The target is an AraC effector-binding domain-containing protein from Gammaproteobacteria.

Target sequence: MKHRILELPAFDLVGMEFKPASDGSIRALWQRFLPQAPQLANRTDAQVLYGLCTHDERGEFRYIAGAQVSPAEVPPGMLQIRVPAQKYAVFVHRGTVDEMPDSFQRIYSELLALRGLEPRQAPAFERYDEHFKGPDDPASEVELYIPVY

Starting nanobody, numbered sequentially along the chain: QVQLVESGGSLVQPGGSLRLSCAASGRTSRIRVVGWFRQAPGKEREFVAAIPWYGGGPNYADSAKGRFTLSRDNTKNTVYLQMNSLKPDDTAVYYCAAMLEYRTSSTPENYDYWGQGTQVTVSS

Here is the predicted structure of the unmutated complex.
Amino acid sequence: MKHRILELPAFDLVGMEFKPASDGSIRALWQRFLPQAPQLANRTDAQVLYGLCTHDERGEFRYIAGAQVSPAEVPPGMLQIRVPAQKYAVFVHRGTVDEMPDSFQRIYSELLALRGLEPRQAPAFERYDEHFKGPDDPASEVELYIPVY
Amino acid sequence: QVQLVESGGSLVQPGGSLRLSCAASGRTSRIRVVGWFRQAPGKEREFVAAIPWYGGGPNYADSAKGRFTLSRDNTKNTVYLQMNSLKPDDTAVYYCAAMLEYRTSSTPENYDYWGQGTQVTVSS
């Protein structure tokens, strides 16, 4: 699994937050969000969606399915969240969405250390672009942005 | 299909320190959160601390804040609970547990797999 290093400025996402009690799974969140995504008038790239992996102030996991936006009014039922300026190691997951946890484990358990990279306790994210062919297509590619020192 | 094995429990004096380990094996890529719970005789299982399998930082019960530190080593599939300034009230069997779906980390019913526990005894 190849990687590249990238520093990004802070940016804003608008989307829907994972609600474990009602969604049951992150896939169900995406099924809820995807029909709404084309209706975001201020998306900066109509071809790109994000899965943000972060935590609240009490340390509980938060996941947001969203799109990058310019400043605008947040639609009902959605939230806006800022992704801080951050250095990333960017890996490409090739395979189905159900295989993505295996890629994350390989990155964190093997590849970061092998490449002399140290993970930060900062938001990570999945970036879905035109190379994403659907959640069940083994030819799909998803970029995994891992915050590093 | 996740197995968890705790180790490091022992007898210590008040004010002492102890490091517990939780080694995970099996289909560990499905783990989202690892939590530590404890149970004293005649009491309900109590949340101690939890940490995401990767990406985030730990969170703690009030009784653990400032004294306990939870960390992970993803290269060893292991989570560590460093316990400092131990008190007799910390005496319990300590369990690690794994959650396969992201849910509230302090709720024991949300955890899918449990270790057999390791005994910590704090006595003078």
């Amino acid at each position: 699994m190849k990687h590249r290093i990238l520093e990004l400025p802070a940016f804003d996402l608008v989307g829907m937050e994972f609600k474990p009690a009602s969604d049951g799974s992150i896939r169900a969140l995406w099924q809820r969000f995807l029909p709404q995504a084309p209706q975001l008038a201020n998306r900066t790239d109509a071809q790109v969606l994000y899965g943000l992996c972060t935590h609240d102030e009490r340390g509980e996991f938060r996941y947001i399915a969203g799109a990058q936006v310019s400043p605008a009014e947040v639609p009902p039922g959605m939230l806006q969240i800022r992704v801080p300026a951050q250095k990333y190691a960017v890996f490409v997951h090739r395979g189905t969405v159900d295989e993505m946890p295996d890629s994350f484990q390989r990155i964190y358990s093997e590849l970061l250390a092998l490449r002399g990279l140290e993970p930060r306790q900062a938001p990570a994210f999945e970036r879905y672009d035109e190379h994403f062919k659907g959640p069940d297509d083994p030819a799909s590619e998803v970029e995994l942005y891992i915050p590093v020192y | 299909q996740v197995q968890l094995v705790e180790s490091g429990g022992s007898l210590v004096q008040p004010g002492g320190s102890l490091r517990l380990s939780c080694a995970a094996s099996g289909r560990t890529s499905r783990i989202r959160v690892v939590g530590w719970f404890r149970q004293a005789p005649g009491k309900e299982r109590e949340f101690v601390a939890a940490i995401p399998w990767y990406g985030g930082g730990p969170n703690y019960a009030d009784s653990a804040k400032g004294r306990f530190t939870l960390s992970r080593d993803n290269t060893k599939n292991t989570v560590y609970l460093q316990m400092n300034s131990l008190k007799p009230d910390d005496t319990a069997v300590y369990y690690c547990a794994a959650m396969l779906e992201y849910r509230t980390s302090s709720t024991p019913e949300n955890y899918d797999y449990w270790g057999q526990g390791t005994q910590v005894t704090v006595s003078s």

Every structure and binding outcome here was computed, and none was measured.

The first step paired R103F with S106Y in the nanobody's CDR3. R103 had only grazed target P20, G24 and E60, and S106 had grazed E60. The variant was predicted to bind far worse than the starting design, which remained the reference. It could not be placed reliably on the target, perhaps because there was too little room for the added rings.

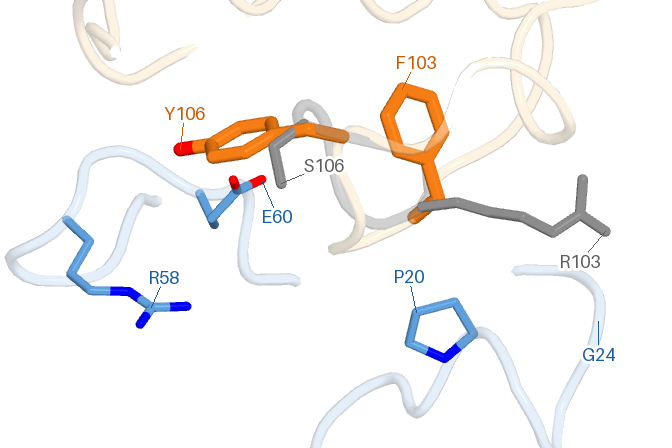
R103F and S106Y overlaid on the earlier pose near target P20, G24, R58 and E60, with old side chains gray, new ones orange and target residues blue. Each close-up shows one of several predicted models, with close polar atoms joined by dashes; only those that persist from model to model count as bonds in the text.

The second step combined S29N and G55P. In CDR1, S29 had hydrogen-bonded to target D102 and, through its backbone, Q105; in CDR2, G55 had brushed target H55, Y108 and A122. The prediction was sharply reduced binding. No dependable pose emerged, and either the longer asparagine or the rigid proline may have distorted a loop.

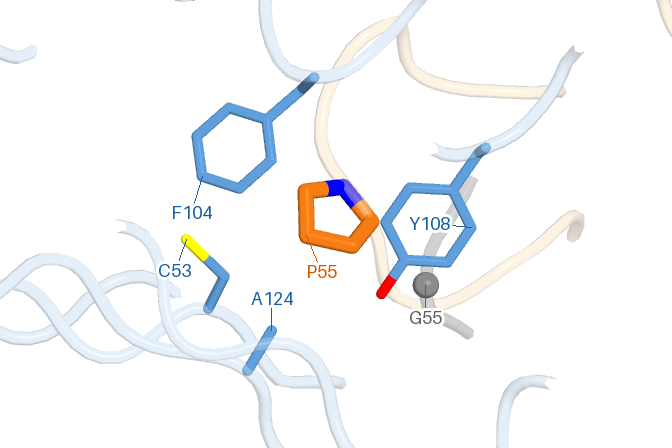
G55P beside target C53, F104, Y108 and A124.

Next came Y54S and G56N in CDR2. Y54 had rested against F104 and Y108 on a target helix, while G56 had skimmed target H55 and Q121. With both substitutions in place, predicted affinity was far lower. The pose was uncertain; losing the aromatic cover over the helix was a plausible cause, though it was not tested alone.

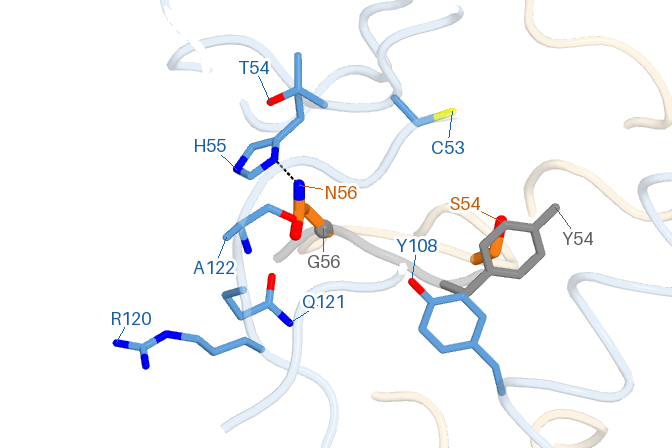
Y54S and G56N among target C53, T54, H55, Y108, R120, Q121 and A122.

S29I and Y54V then replaced the serine bonded to target D102 and the tyrosine lying on target F104 and Y108. This variant was computed to bind much less strongly than the reference. It found no convincing placement. Isoleucine lacks serine's hydroxyl and valine lacks tyrosine's reach, so either could have been responsible.

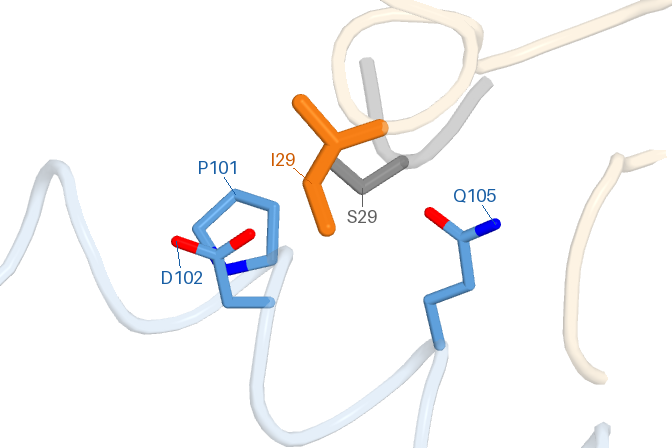
S29I near target P101, D102 and Q105.

The fifth step joined S29M, again at the contact with target D102, to Y102H in CDR3, where the tyrosine had nestled against target F18, I26 and F61. Predicted affinity was greatly reduced. With no trustworthy pose the cause stayed open, but methionine cannot replace a hydroxyl, and the smaller, more polar histidine may suit that hydrophobic patch poorly.

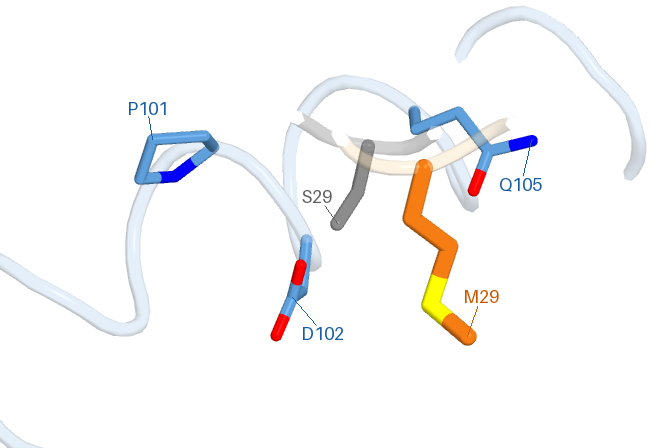
S29M near target P101, D102 and Q105.

T28D and S29W changed adjacent CDR1 residues whose side chains had hydrogen-bonded to target Q105 and D102, respectively. The variant was expected to bind far worse. Its position was unresolved; the aspartate might have been repelled by target D102, or the tryptophan might have crowded the helix.

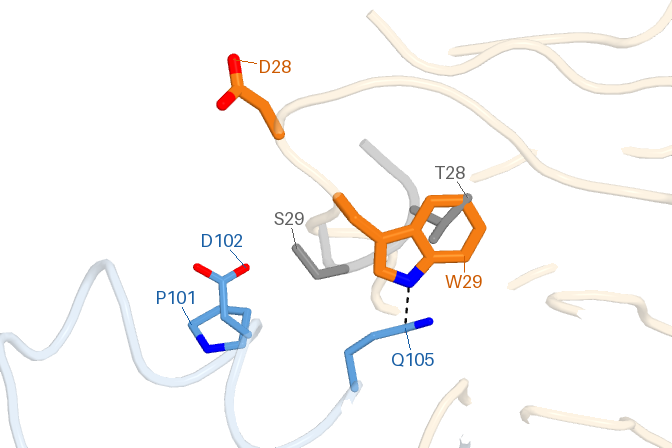
T28D and S29W beside target P101, D102 and Q105.

The seventh step tried P52E and G55L. P52 had leaned on target H55, and G55 had lightly touched target H55, Y108 and A122. The predicted call was a large loss of binding. No reliable complex was obtained, possibly because CDR2 could not accommodate the new charge or the extra bulk.

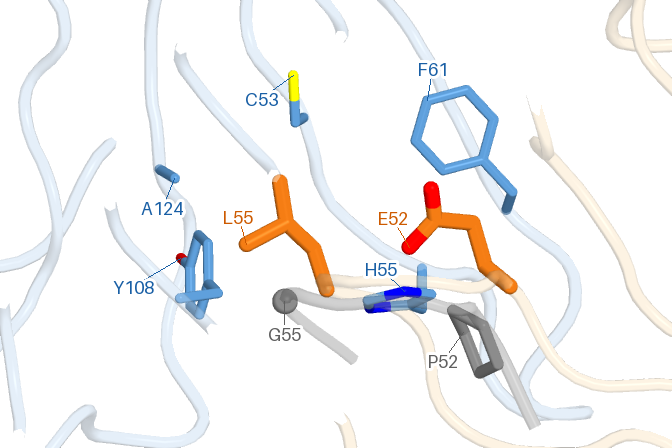
P52E and G55L with target C53, H55, F61, Y108 and A124.

T104S, on its own, removed a methyl group from a CDR3 residue in faint contact with target E60. Once it was in the sequence, modelled affinity was lower. The serine kept that faint contact, while nanobody R30 lost its hydrogen bond to the backbone of target D98. The local contacts did not explain the decline.

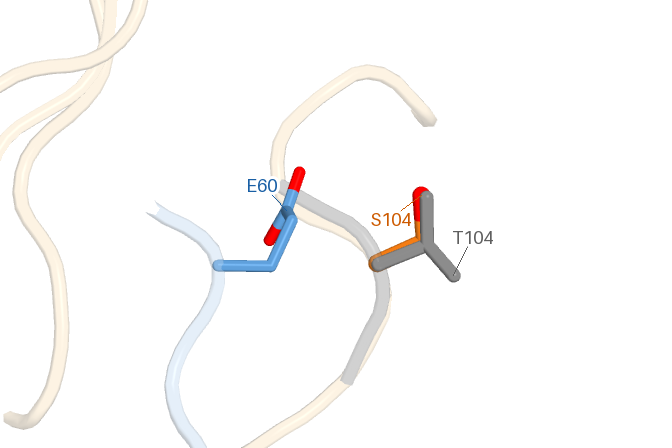
T104S next to target E60.

The ninth step brought R30F and G56S. R30 had formed a salt bridge with target D102 besides its bond to D98, and G56 had skimmed target H55 and Q121. The variant was predicted to bind more strongly than the reference and took its place. F30 lay against target P101, while S56 pressed on target H55 and hydrogen-bonded to it. Aromatic rings often sit well on proline, but either new contact could have supplied the gain.

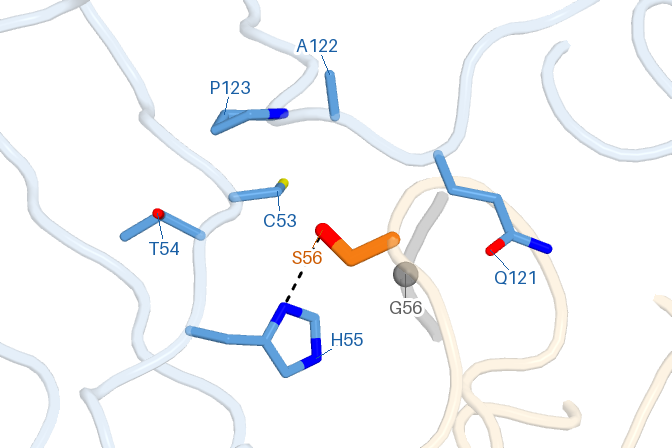
G56S among target C53, T54, H55, Q121, A122 and P123.

On this new reference, G55L and G57R replaced glycines with only glancing contacts: G55 with target Y108, R120, Q121 and A122, and G57 with target H55 and Q121. Computed affinity fell steeply. L55 reached target C53, F61, F104 and Y108, and R57 hydrogen-bonded to target H55 and A122, but the nanobody shifted and its framework N74 lost a backbone bond to target S109. The added contacts apparently came at the cost of the overall fit.

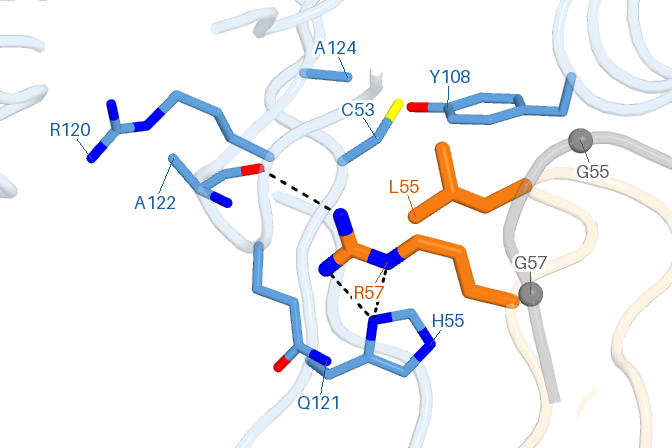
G55L and G57R, with the old binder overlaid on the new pose, near target C53, H55, Y108, R120, Q121, A122 and A124.

S29Y altered only the serine that sat against target P101, D102 and Q105 and hydrogen-bonded to the latter two. The variant was predicted to bind far worse. No credible pose remained. This isolated position 29 and suggested, consistently with the earlier pairs, that the site favors a very small side chain bearing a hydroxyl.

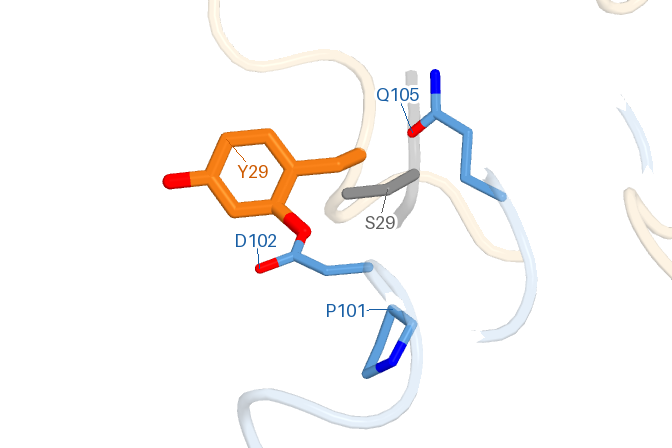
S29Y near target P101, D102 and Q105.

The twelfth step combined P52L with another try of T104S. P52 had rested on target H55, and T104 had grazed target E60. The prediction was enhanced binding, and both substitutions were carried forward. L52 now met target F61, as did nanobody A50 and S105, while S104 still only grazed E60. Nanobody Y102 exchanged target F61 for Y63, and S56 stopped pressing on target H55. Hydrophobic repacking around F61 may have helped. T104S had been unfavorable alone in an earlier background, but P52L was never tested separately.

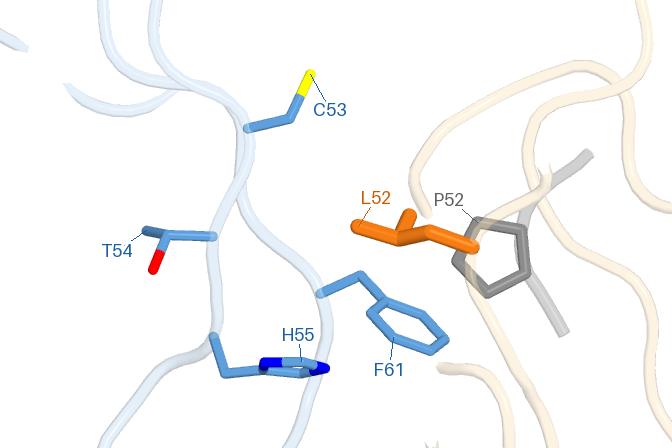
P52L beside target C53, T54, H55 and F61.

Y54R replaced a tyrosine that by then covered target F104, Q105 and Y108 and hydrogen-bonded to the Q105 backbone. With arginine there, expected affinity was lower. R54 still touched F104 and Y108, and both it and nanobody W53 bonded to Q105. However, nanobody V33 and A50 left target F61, and S29 lost its backbone bond to Q105. A flexible, charged chain probably matched this aromatic surface less well than a ring.

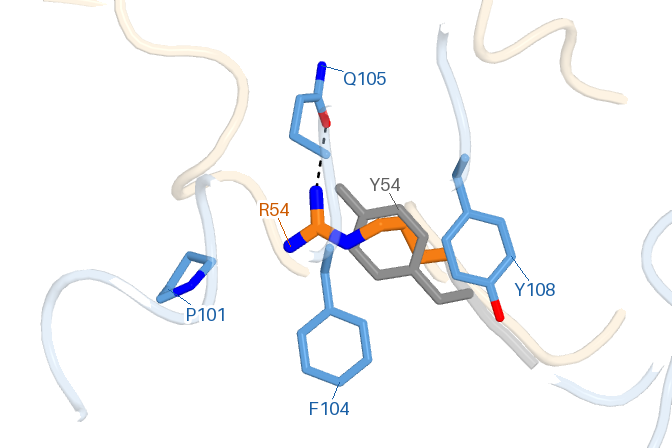
Y54R with target P101, F104, Q105 and Y108.

Y54F removed just the hydroxyl from the same tyrosine on the target helix. The variant was modelled as binding more strongly and became the reference. F54 retained the packing against target F104, Q105 and Y108 without the hydrogen bond. Nanobody W53 again gained a bond to Q105 and S29 again lost one, so that exchange could not explain the difference from arginine. The ring itself seemed to be what mattered.

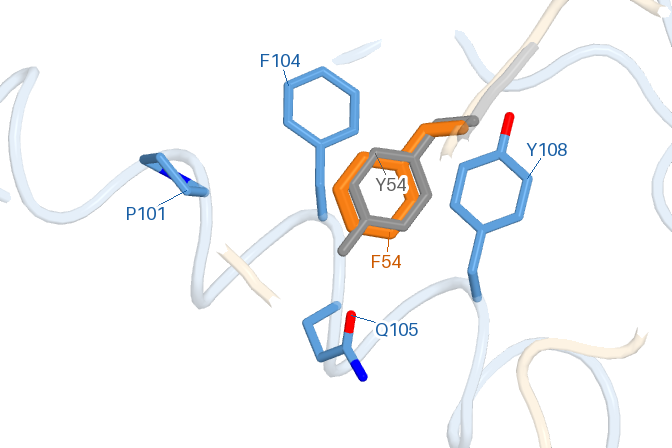
Y54F with target P101, F104, Q105 and Y108.

S56G restored the original glycine where the serine's backbone was hydrogen-bonded to that of target A122. Predicted affinity improved, and the substitution was kept. The backbone bond persisted, so the contacts offered no explanation, although glycine may have let the loop turn with less strain.

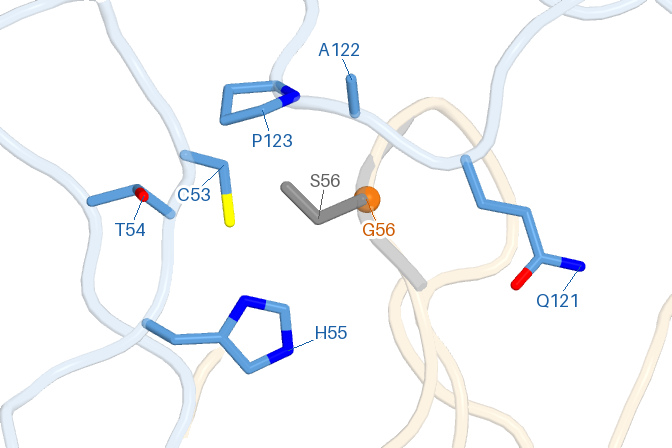
S56G among target C53, T54, H55, Q121, A122 and P123.

This was the best design overall. It carried R30F, P52L, Y54F and T104S, had a confidently modelled interface, and was predicted to bind far better than the start.

Final sequence: QVQLVESGGSLVQPGGSLRLSCAASGRTSFIRVVGWFRQAPGKEREFVAAILWFGGGPNYADSAKGRFTLSRDNTKNTVYLQMNSLKPDDTAVYYCAAMLEYRSSSTPENYDYWGQGTQVTVSS

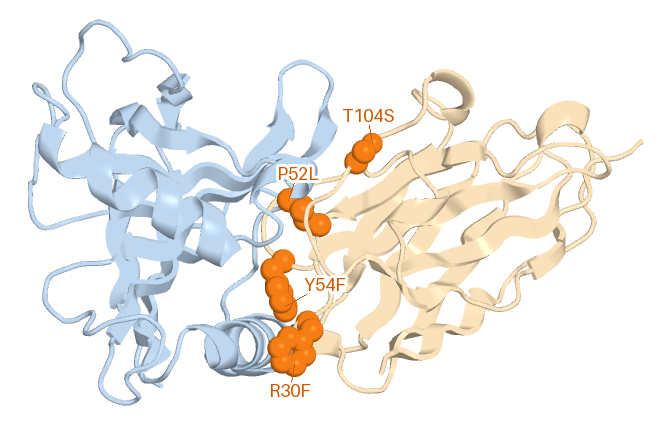
The final complex, with the target pale blue, the nanobody pale orange and the side chains that differ from the start as orange spheres.

Along the target helix from P101 to S109, the predictions favor a binder with serine at 29 to bond with target D102 and an aromatic ring at 54, preferably phenylalanine, over target F104 and Y108. In the best design, binder F30 covered target P101, while binder T28, W53 and N77 bonded to target Q105. The predictions also favor hydrophobic cover nearby, supplied by binder L52 on target C53 and F61 and by binder Y102 on target F18, I26 and Y63, although neither position was varied alone. At binder positions 55 to 57 they favor glycines, whose backbones bonded to target H55, Y108 and A122. They argue against larger residues at 29, small or charged ones at 54, and bulky ones in the glycine stretch, even when these add contacts.